Researcher: How does a small protein grip a site where greasy valine and leucine side chains lie among charged and polar groups that water already solvates well? That is the problem posed by our target, an archaeal KH domain-containing protein.

The target sequence is: MKAPICNVCLKSDVLCSKCEEKLENGEISELEIEVSRTLKDLSSEYGSLRDSEILHVYDTENVVIIVTAEGDGAKVVGRSGEIVKKVAEEIDKSIRVVERSKDDRDVIKGLLSPAEVQSINTVFSPEGEYKKVVVSDEYEGKINLSEDEFEEIIEEITGTKYELSFE

The starting minibinder, 87 residues long, is: NEAEQEEDLPDKNEGLSEEEKKRKLRELAARYMEIMKDDIDEISESEQRRMLRKAMRKRLGLGSKAHMNFLWAAFLREKAKFLAARQ

Modelled complex:
Amino acid sequence: MKAPICNVCLKSDVLCSKCEEKLENGEISELEIEVSRTLKDLSSEYGSLRDSEILHVYDTENVVIIVTAEGDGAKVVGRSGEIVKKVAEEIDKSIRVVERSKDDRDVIKGLLSPAEVQSINTVFSPEGEYKKVVVSDEYEGKINLSEDEFEEIIEEITGTKYELSFE
Amino acid sequence: NEAEQEEDLPDKNEGLSEEEKKRKLRELAARYMEIMKDDIDEISESEQRRMLRKAMRKRLGLGSKAHMNFLWAAFLREKAKFLAARQ
């Protein structure tokens, strides 16, 4: 299993100096460490976790988002969601698993579930190029991420600036 | 006595005999050799020692230089056994 902390730190209850520096610099969070270690412990019981990669863990107001490498989402969710349910119980927070896909549209759909993306339009401005993600206004208030949370997370995952719009 | 900042922290396990403390330190050494064995060539000795000191404080509440030297000696014995067996 791969994670935002090294293999020794996954198996221990202390951090090496490299991972400790990442924590102090804000490159990783306490929550990322906790989720990563919980998944590592579960990997003794669930073989699908042993070849999975965890890229990021985001703490948001309403949900914890686990971002996996492409193809690893199901390995973390487990059969009937049993793995992710155990992690949710351990951290006492709701969890959503999203895969890093080559197609940003897949990542956007995962982050905005259950909302359906109507369109993605390119906008040119003096500050640069960005994309507008259009969702029906019937979903306003029904997405577990705020607009700011979505925009921050998607830019970190994809390297592309997206703005959420309800129309 | 000048090697590490954490030497100055007081012991928290004053209710244990020195023999019980040494037994727990040997167990910790063996545990951490098992944790590190797959990565032992990539972890510097100074980092191995640093992580052991942090683990000693966190798990056992021990912080003296004498206990750290005992822990480190025990760990080096486990490492020598592992490296010899790897040949």

Modeller: All the structures and binding outcomes here are computed, not measured. Mutations are always in the binder, and each round is compared with the parent sequence, meaning the best design so far.

Researcher: Arg59, in helix 2, forms a salt bridge with target Asp13. Where does p.Arg59Ile belong: stronger binder, weaker binder, or no change?

Modeller: Stronger binder, by prediction, so it is carried forward. Ile59 rests against target Asp13, which gains a salt bridge from binder Arg31 and a hydrogen bond between its backbone and binder Tyr32. Removing one arginine may let its neighbours engage the aspartate more favorably.

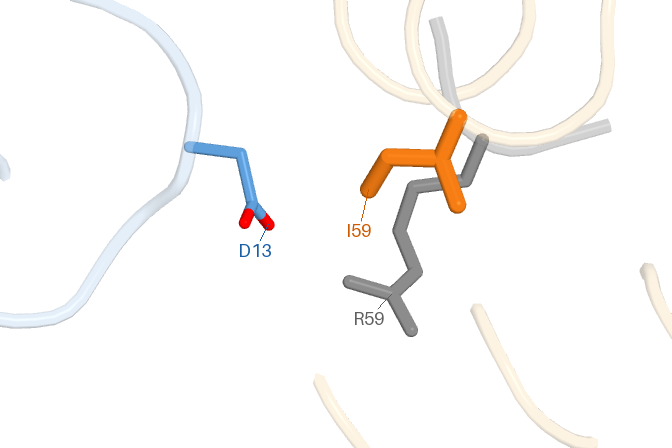
The p.Arg59Ile site with target Asp13, showing the old side chain in gray, the new one in orange and the target in blue. Throughout, dashed lines are the polar contacts of just the one model drawn; the text counts only contacts that most of the models share.

Researcher: Arg31 in helix 1 now has that bridge. Loop residue Ile43 touches target Val8, while Arg50 in helix 2 meets the target's Leu15 backbone, Ser17 and Glu20. Weaker or stronger with p.Arg31Lys/p.Ile43Tyr/p.Arg50Asn?

Modeller: Far weaker in the prediction. Tyr43 reaches target Cys6 and Val8, but Lys31 holds no lasting contact, and Asn50 only grazes target Ser17. Losing the arginines' reach and hydrogen bonding is a plausible cause, though the mutations cannot be judged separately.

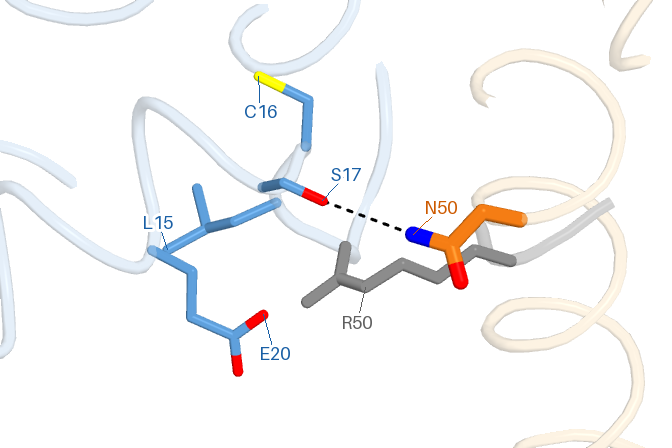
The p.Arg50Asn site with target Leu15, Cys16, Ser17 and Glu20.

Researcher: Tyr32, in helix 1, lies against target Ser12 and hydrogen-bonds to the side chain and backbone of target Asp13. True or false: p.Tyr32Met changes binding very little.

Modeller: False; predicted binding deteriorates sharply. The binder cannot be placed reliably, so there are no new contacts to describe. Methionine lacks the rigid ring and hydroxyl that probably secure this target loop.

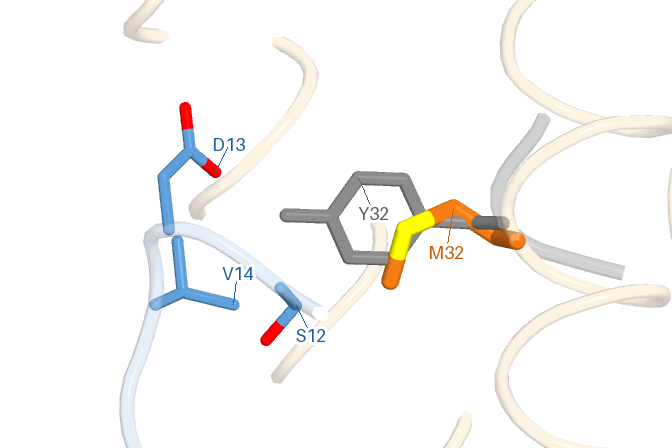
The p.Tyr32Met site with target Ser12, Asp13 and Val14.

Researcher: Take p.Arg31Glu, at the arginine paired with target Asp13. Is that better described as a stronger binder than the parent sequence, or a weaker one?

Modeller: A weaker one, as modelled. Glu31 puts a negative charge near target Asp13, and binder Tyr32 loses its hydrogen bond to that side chain. Repulsion in place of attraction is the likely reason.

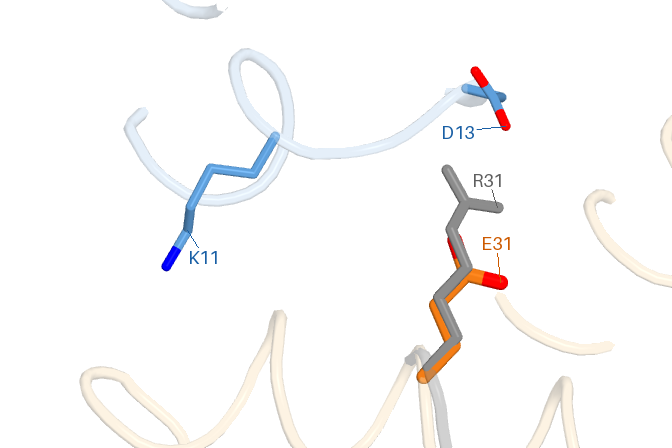
The p.Arg31Glu site with target Lys11 and Asp13.

Researcher: Glu19 and Met33, in binder helix 1, have no lasting target contact. Lys54 in helix 2 touches target Val14 and pairs with target Glu20. If we introduce p.Glu19Gly/p.Met33Val/p.Lys54Leu, should we expect improvement?

Modeller: Yes, improvement is expected, and all three join the parent sequence. Leu54 gives up the salt bridge but stays against target Val14, while binder Asp38 gains a bridge to target Lys11. Leucine may suit the nonpolar valine better, but no mutation can take sole credit.

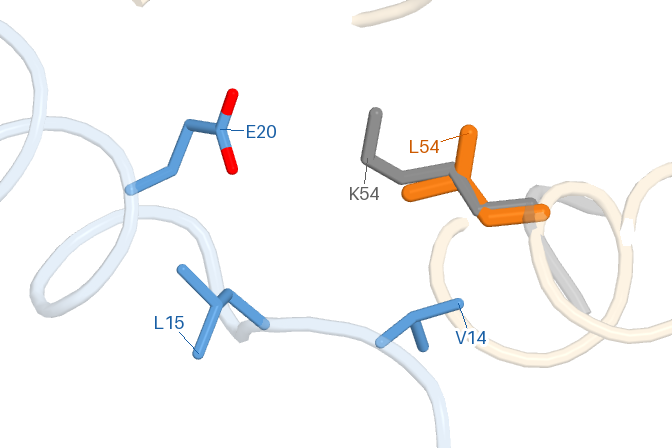
The p.Lys54Leu site with target Val14, Leu15 and Glu20.

Researcher: Met36, in helix 1, just brushes target Val8. How would you sort p.Met36Leu: stronger, weaker, or unchanged?

Modeller: Much weaker, by prediction. Leu36 actually makes fuller contact with target Val8, so the contacts do not explain the drop. Perhaps a branched side chain fits poorly where flexible methionine can adapt.

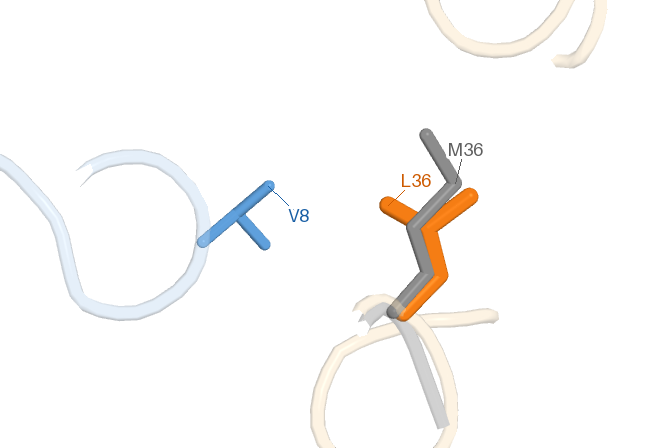
The p.Met36Leu site with target Val8.

Researcher: In the current parent sequence, Tyr32 still holds target Ser12 and Asp13. Weaker or stronger with p.Tyr32Met in this background?

Modeller: Again predicted to be far weaker. Met32 finds no stable partner on the target, and binder Ile59 leaves target Asp13. Binder Ile35 and Lys58 pick up contacts, but these apparently cannot replace the tyrosine's packing and hydrogen bonds.

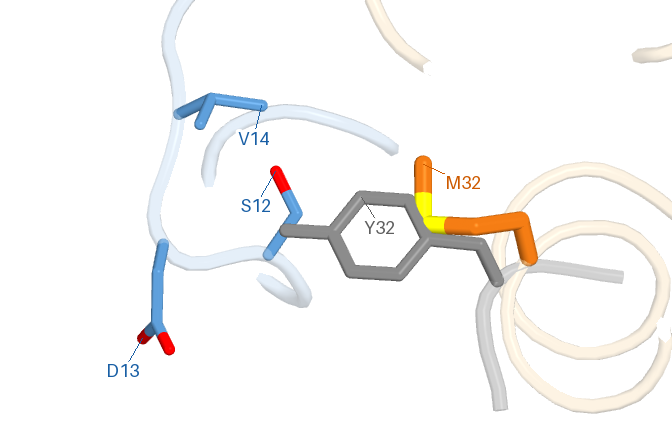
The p.Tyr32Met site alongside target Ser12, Asp13 and Val14.

Researcher: In the binder's loop, Asp39 hydrogen-bonds to target Asn7 and, like Ile43, touches target Val8. Ala55 in helix 2 grazes target Val14. True or false: p.Asp39Glu/p.Ile43Thr/p.Ala55Arg makes little difference.

Modeller: False; computed binding falls steeply, and no trustworthy arrangement of the complex emerges. A longer acid, a more polar loop residue or a bulky arginine could each disturb the fit, and this round cannot distinguish them.

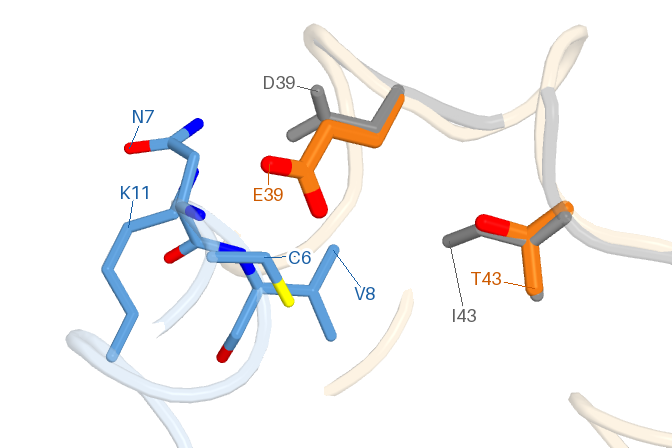
The p.Asp39Glu/p.Ile43Thr sites, with the variant overlaid on the earlier design's pose, beside target Cys6, Asn7, Val8 and Lys11.

Researcher: Binder Asn1 has no regular target contact, Asp39 meets target Asn7 and Val8, and Lys58 in helix 2 hydrogen-bonds to the target Asp13 backbone while sitting near the like-charged target Arg37. Which describes p.Asn1Arg/p.Asp39Pro/p.Lys58Gly, a stronger binder or a weaker one?

Modeller: A much weaker one, in the prediction. Pro39 keeps target Val8 but loses the hydrogen bond, and neither Arg1 nor Gly58 engages the target. Binder Asp38 and Ile43 also lose their contacts. Proline may reshape the loop and glycine may loosen the helix, but their effects are confounded.

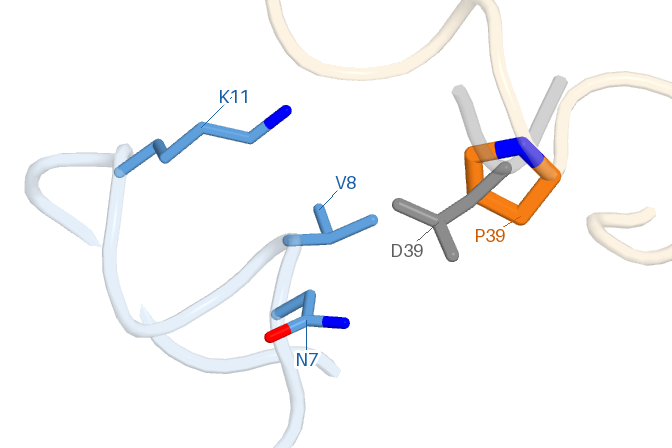
The p.Asp39Pro site with target Asn7, Val8 and Lys11.

Researcher: Arg31 still pairs with target Asp13. If we introduce p.Arg31Glu into this parent sequence, should the binder improve?

Modeller: No, expect a large decline. Glu31 makes no persistent contact, binder Tyr32 loses its bond to the target Asp13 side chain, and binder Ile43 leaves target Val8. That tyrosine bond disappears in both backgrounds, suggesting that Arg31 helps position the aspartate.

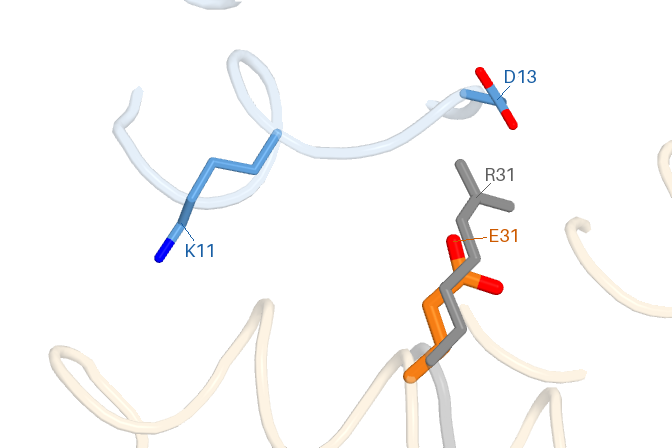
The p.Arg31Glu site alongside target Lys11 and Asp13.

Researcher: Met68, in helix 3, has no sustained contact with the target. Is p.Met68Leu a stronger binder, a weaker binder, or no change?

Modeller: A stronger binder, as computed, and it becomes the parent sequence. Leu68 does not engage the target either, so the contacts offer no explanation. An effect on the binder's own packing is possible.

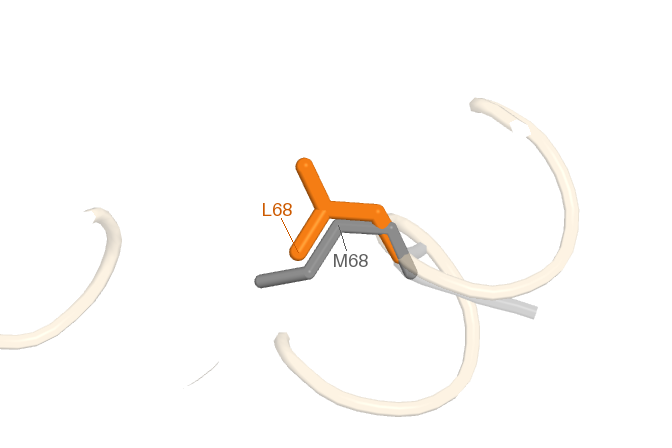
The p.Met68Leu site, with no target residue near enough to be drawn.

Researcher: Met51, in helix 2, nestles against target Val8, Val14 and Cys16. Weaker or stronger with p.Met51Gln?

Modeller: Far weaker by prediction, with no dependable placement on the target. Glutamine is similar in size, but its amide would probably have to shed water against a nonpolar patch that offers little hydrogen bonding in return.

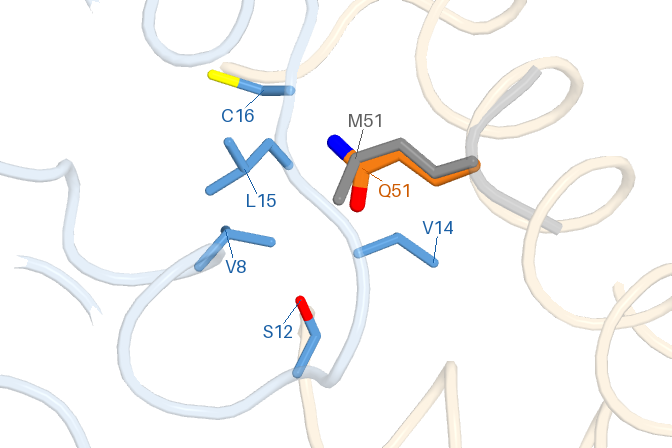
The p.Met51Gln site with target Val8, Ser12, Val14, Leu15 and Cys16.

Researcher: Ile59 rests against target Asp13. True or false: p.Ile59Thr changes binding very little.

Modeller: True, as modelled, and the parent sequence keeps isoleucine. Thr59 touches the same aspartate. Elsewhere, binder Ile35 gains target Val8, while binder Asp38 and Ile43 lose their contacts. A compact, branched side chain seems sufficient at position 59, with or without a hydroxyl.

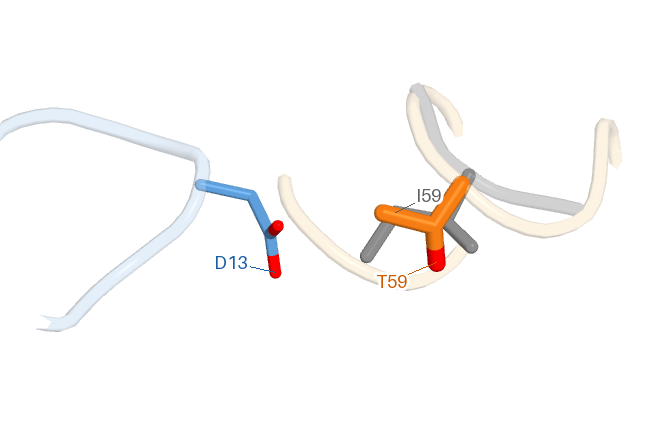
The p.Ile59Thr site with target Asp13.

Researcher: Leu54 sits against target Val14. Does p.Leu54Tyr make a stronger binder than the parent sequence, or a weaker one?

Modeller: A far weaker one, the prediction says. Tyr54 still touches target Val14, so the contacts alone do not account for it. The large, rigid ring may fit less comfortably than the aliphatic chains of leucine or lysine.

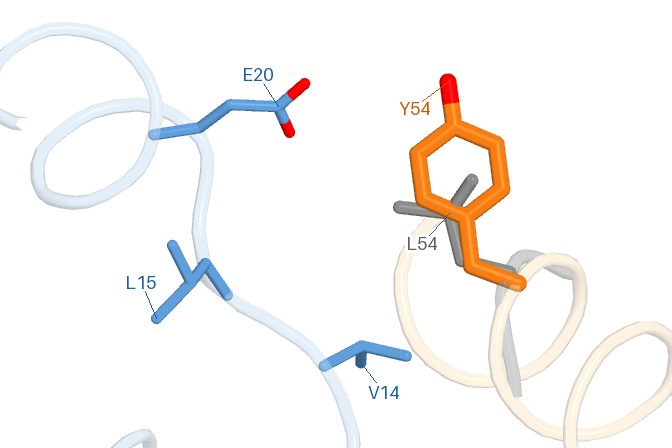
The p.Leu54Tyr site with target Val14, Leu15 and Glu20.

Researcher: Its neighbour Ala55 makes only light contact with target Val14. Should we expect improvement from p.Ala55Trp?

Modeller: No, expect a steep decline. Trp55 merely skims target Asp13 and Val14. Binder Arg31 loses its salt bridge, and binder Tyr32 loses its hold on target Ser12 and the Asp13 backbone. The indole probably crowds the region where helix 1 meets the target loop.

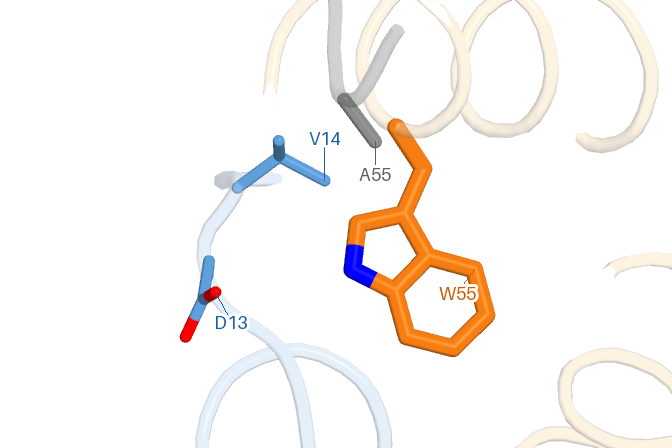
The p.Ala55Trp site with target Asp13 and Val14.

Researcher: Return to Tyr32, with its ring on target Ser12 and its hydrogen bonds to target Asp13. Which bin takes p.Tyr32His: stronger, weaker, or no change?

Modeller: Weaker, by prediction. His32 only brushes target Ser12 and makes no bond to target Asp13. Binder Asp38 and Ile43 lose contacts, while binder Ile35 and Lys58 gain some. Histidine is aromatic and polar, but likely too short to stand in for tyrosine.

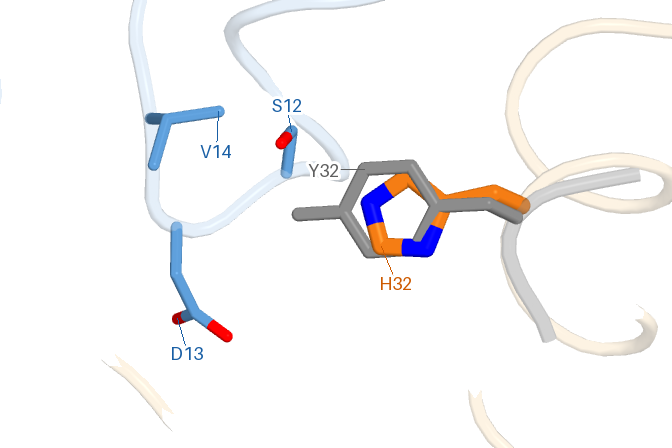
The p.Tyr32His site with target Ser12, Asp13 and Val14.

Researcher: And p.Tyr32Arg, replacing that same partner of target Ser12 and Asp13: weaker or stronger?

Modeller: Much weaker, as computed. Arg32 hydrogen-bonds to target Ser12 and forms a salt bridge with target Asp13, but the bond to that backbone is gone and binder Arg31 loses its own bridge. The adjacent arginines may compete for one carboxylate, so a new salt bridge need not be a net gain.

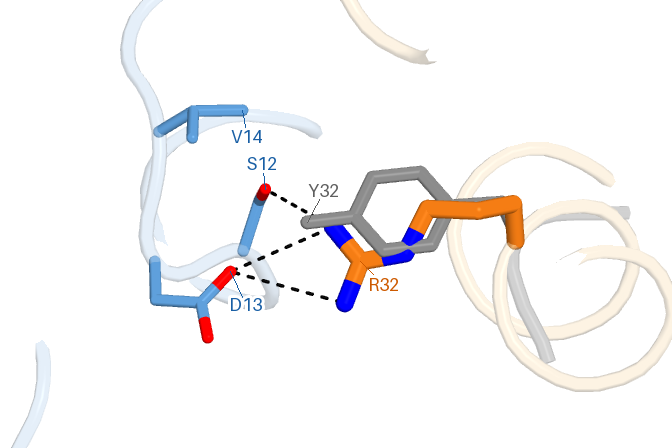
The p.Tyr32Arg site with target Ser12, Asp13 and Val14.

Researcher: Glu47, in helix 2, lies against target Cys16 and Ser17, hydrogen-bonding to the serine's backbone and side chain. True or false: p.Glu47Lys leaves binding much as it is.

Modeller: False; predicted binding deteriorates greatly, and the binder's position becomes uncertain. A carboxylate can accept hydrogen bonds from a backbone amide and a hydroxyl. Lysine's ammonium group cannot, which probably releases this edge of the interface.

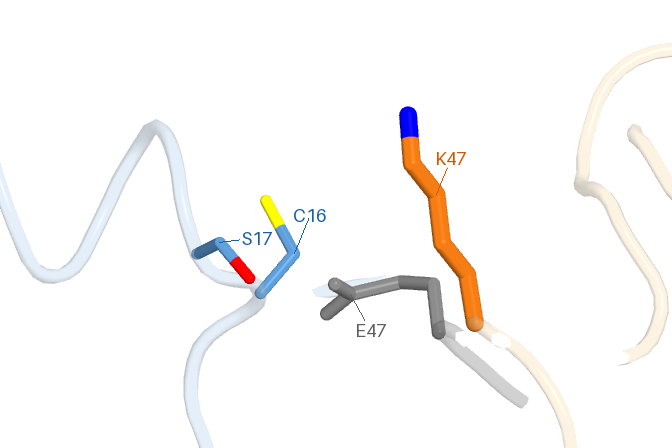
The p.Glu47Lys site with target Cys16 and Ser17.

Researcher: Which design comes out best overall?

Modeller: The one carrying p.Glu19Gly/p.Met33Val/p.Lys54Leu/p.Arg59Ile/p.Met68Leu. It is predicted to bind far better than the start, and its interface is modelled with confidence.

Its sequence is: NEAEQEEDLPDKNEGLSEGEKKRKLRELAARYVEIMKDDIDEISESEQRRMLRLAMRKILGLGSKAHLNFLWAAFLREKAKFLAARQ

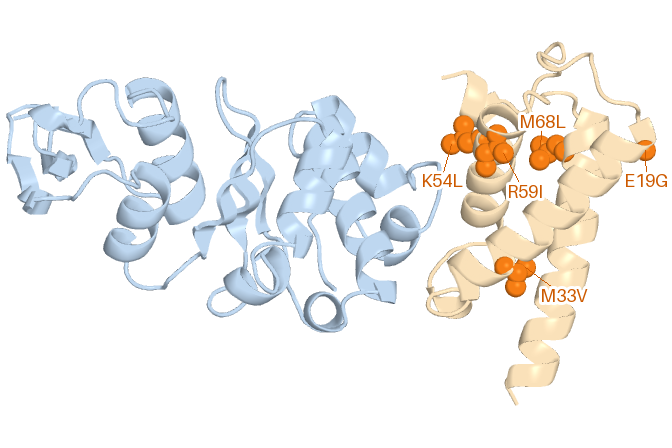
The whole final complex, with the target in pale blue, the binder in pale orange and the side chains that differ from the start as orange spheres.

Researcher: So what does this target want from a binder?

Modeller: The predictions favor a nonpolar centre surrounded by well-placed polar groups. Binder Met51 covers target Val8, Val14 and Cys16, with aliphatic Leu54 alongside. Target Asp13 is best served by binder Arg31 supplying positive charge, Tyr32 supplying a ring and hydroxyl, and a compact isoleucine or threonine at position 59. Target Ser17 favors an acceptor such as binder Glu47.

The predictions also favor keeping binder Met36 and Leu68, for reasons the contacts leave open. Binder Asp39, Ile43, Arg50 and Lys58 look worth preserving, though that evidence comes only from combined mutations. On the binder, they argue against charge reversal at 31 or 47, a polar amide at 51, large rings at 54 or 55, and replacing Tyr32, even with a residue that makes a salt bridge of its own.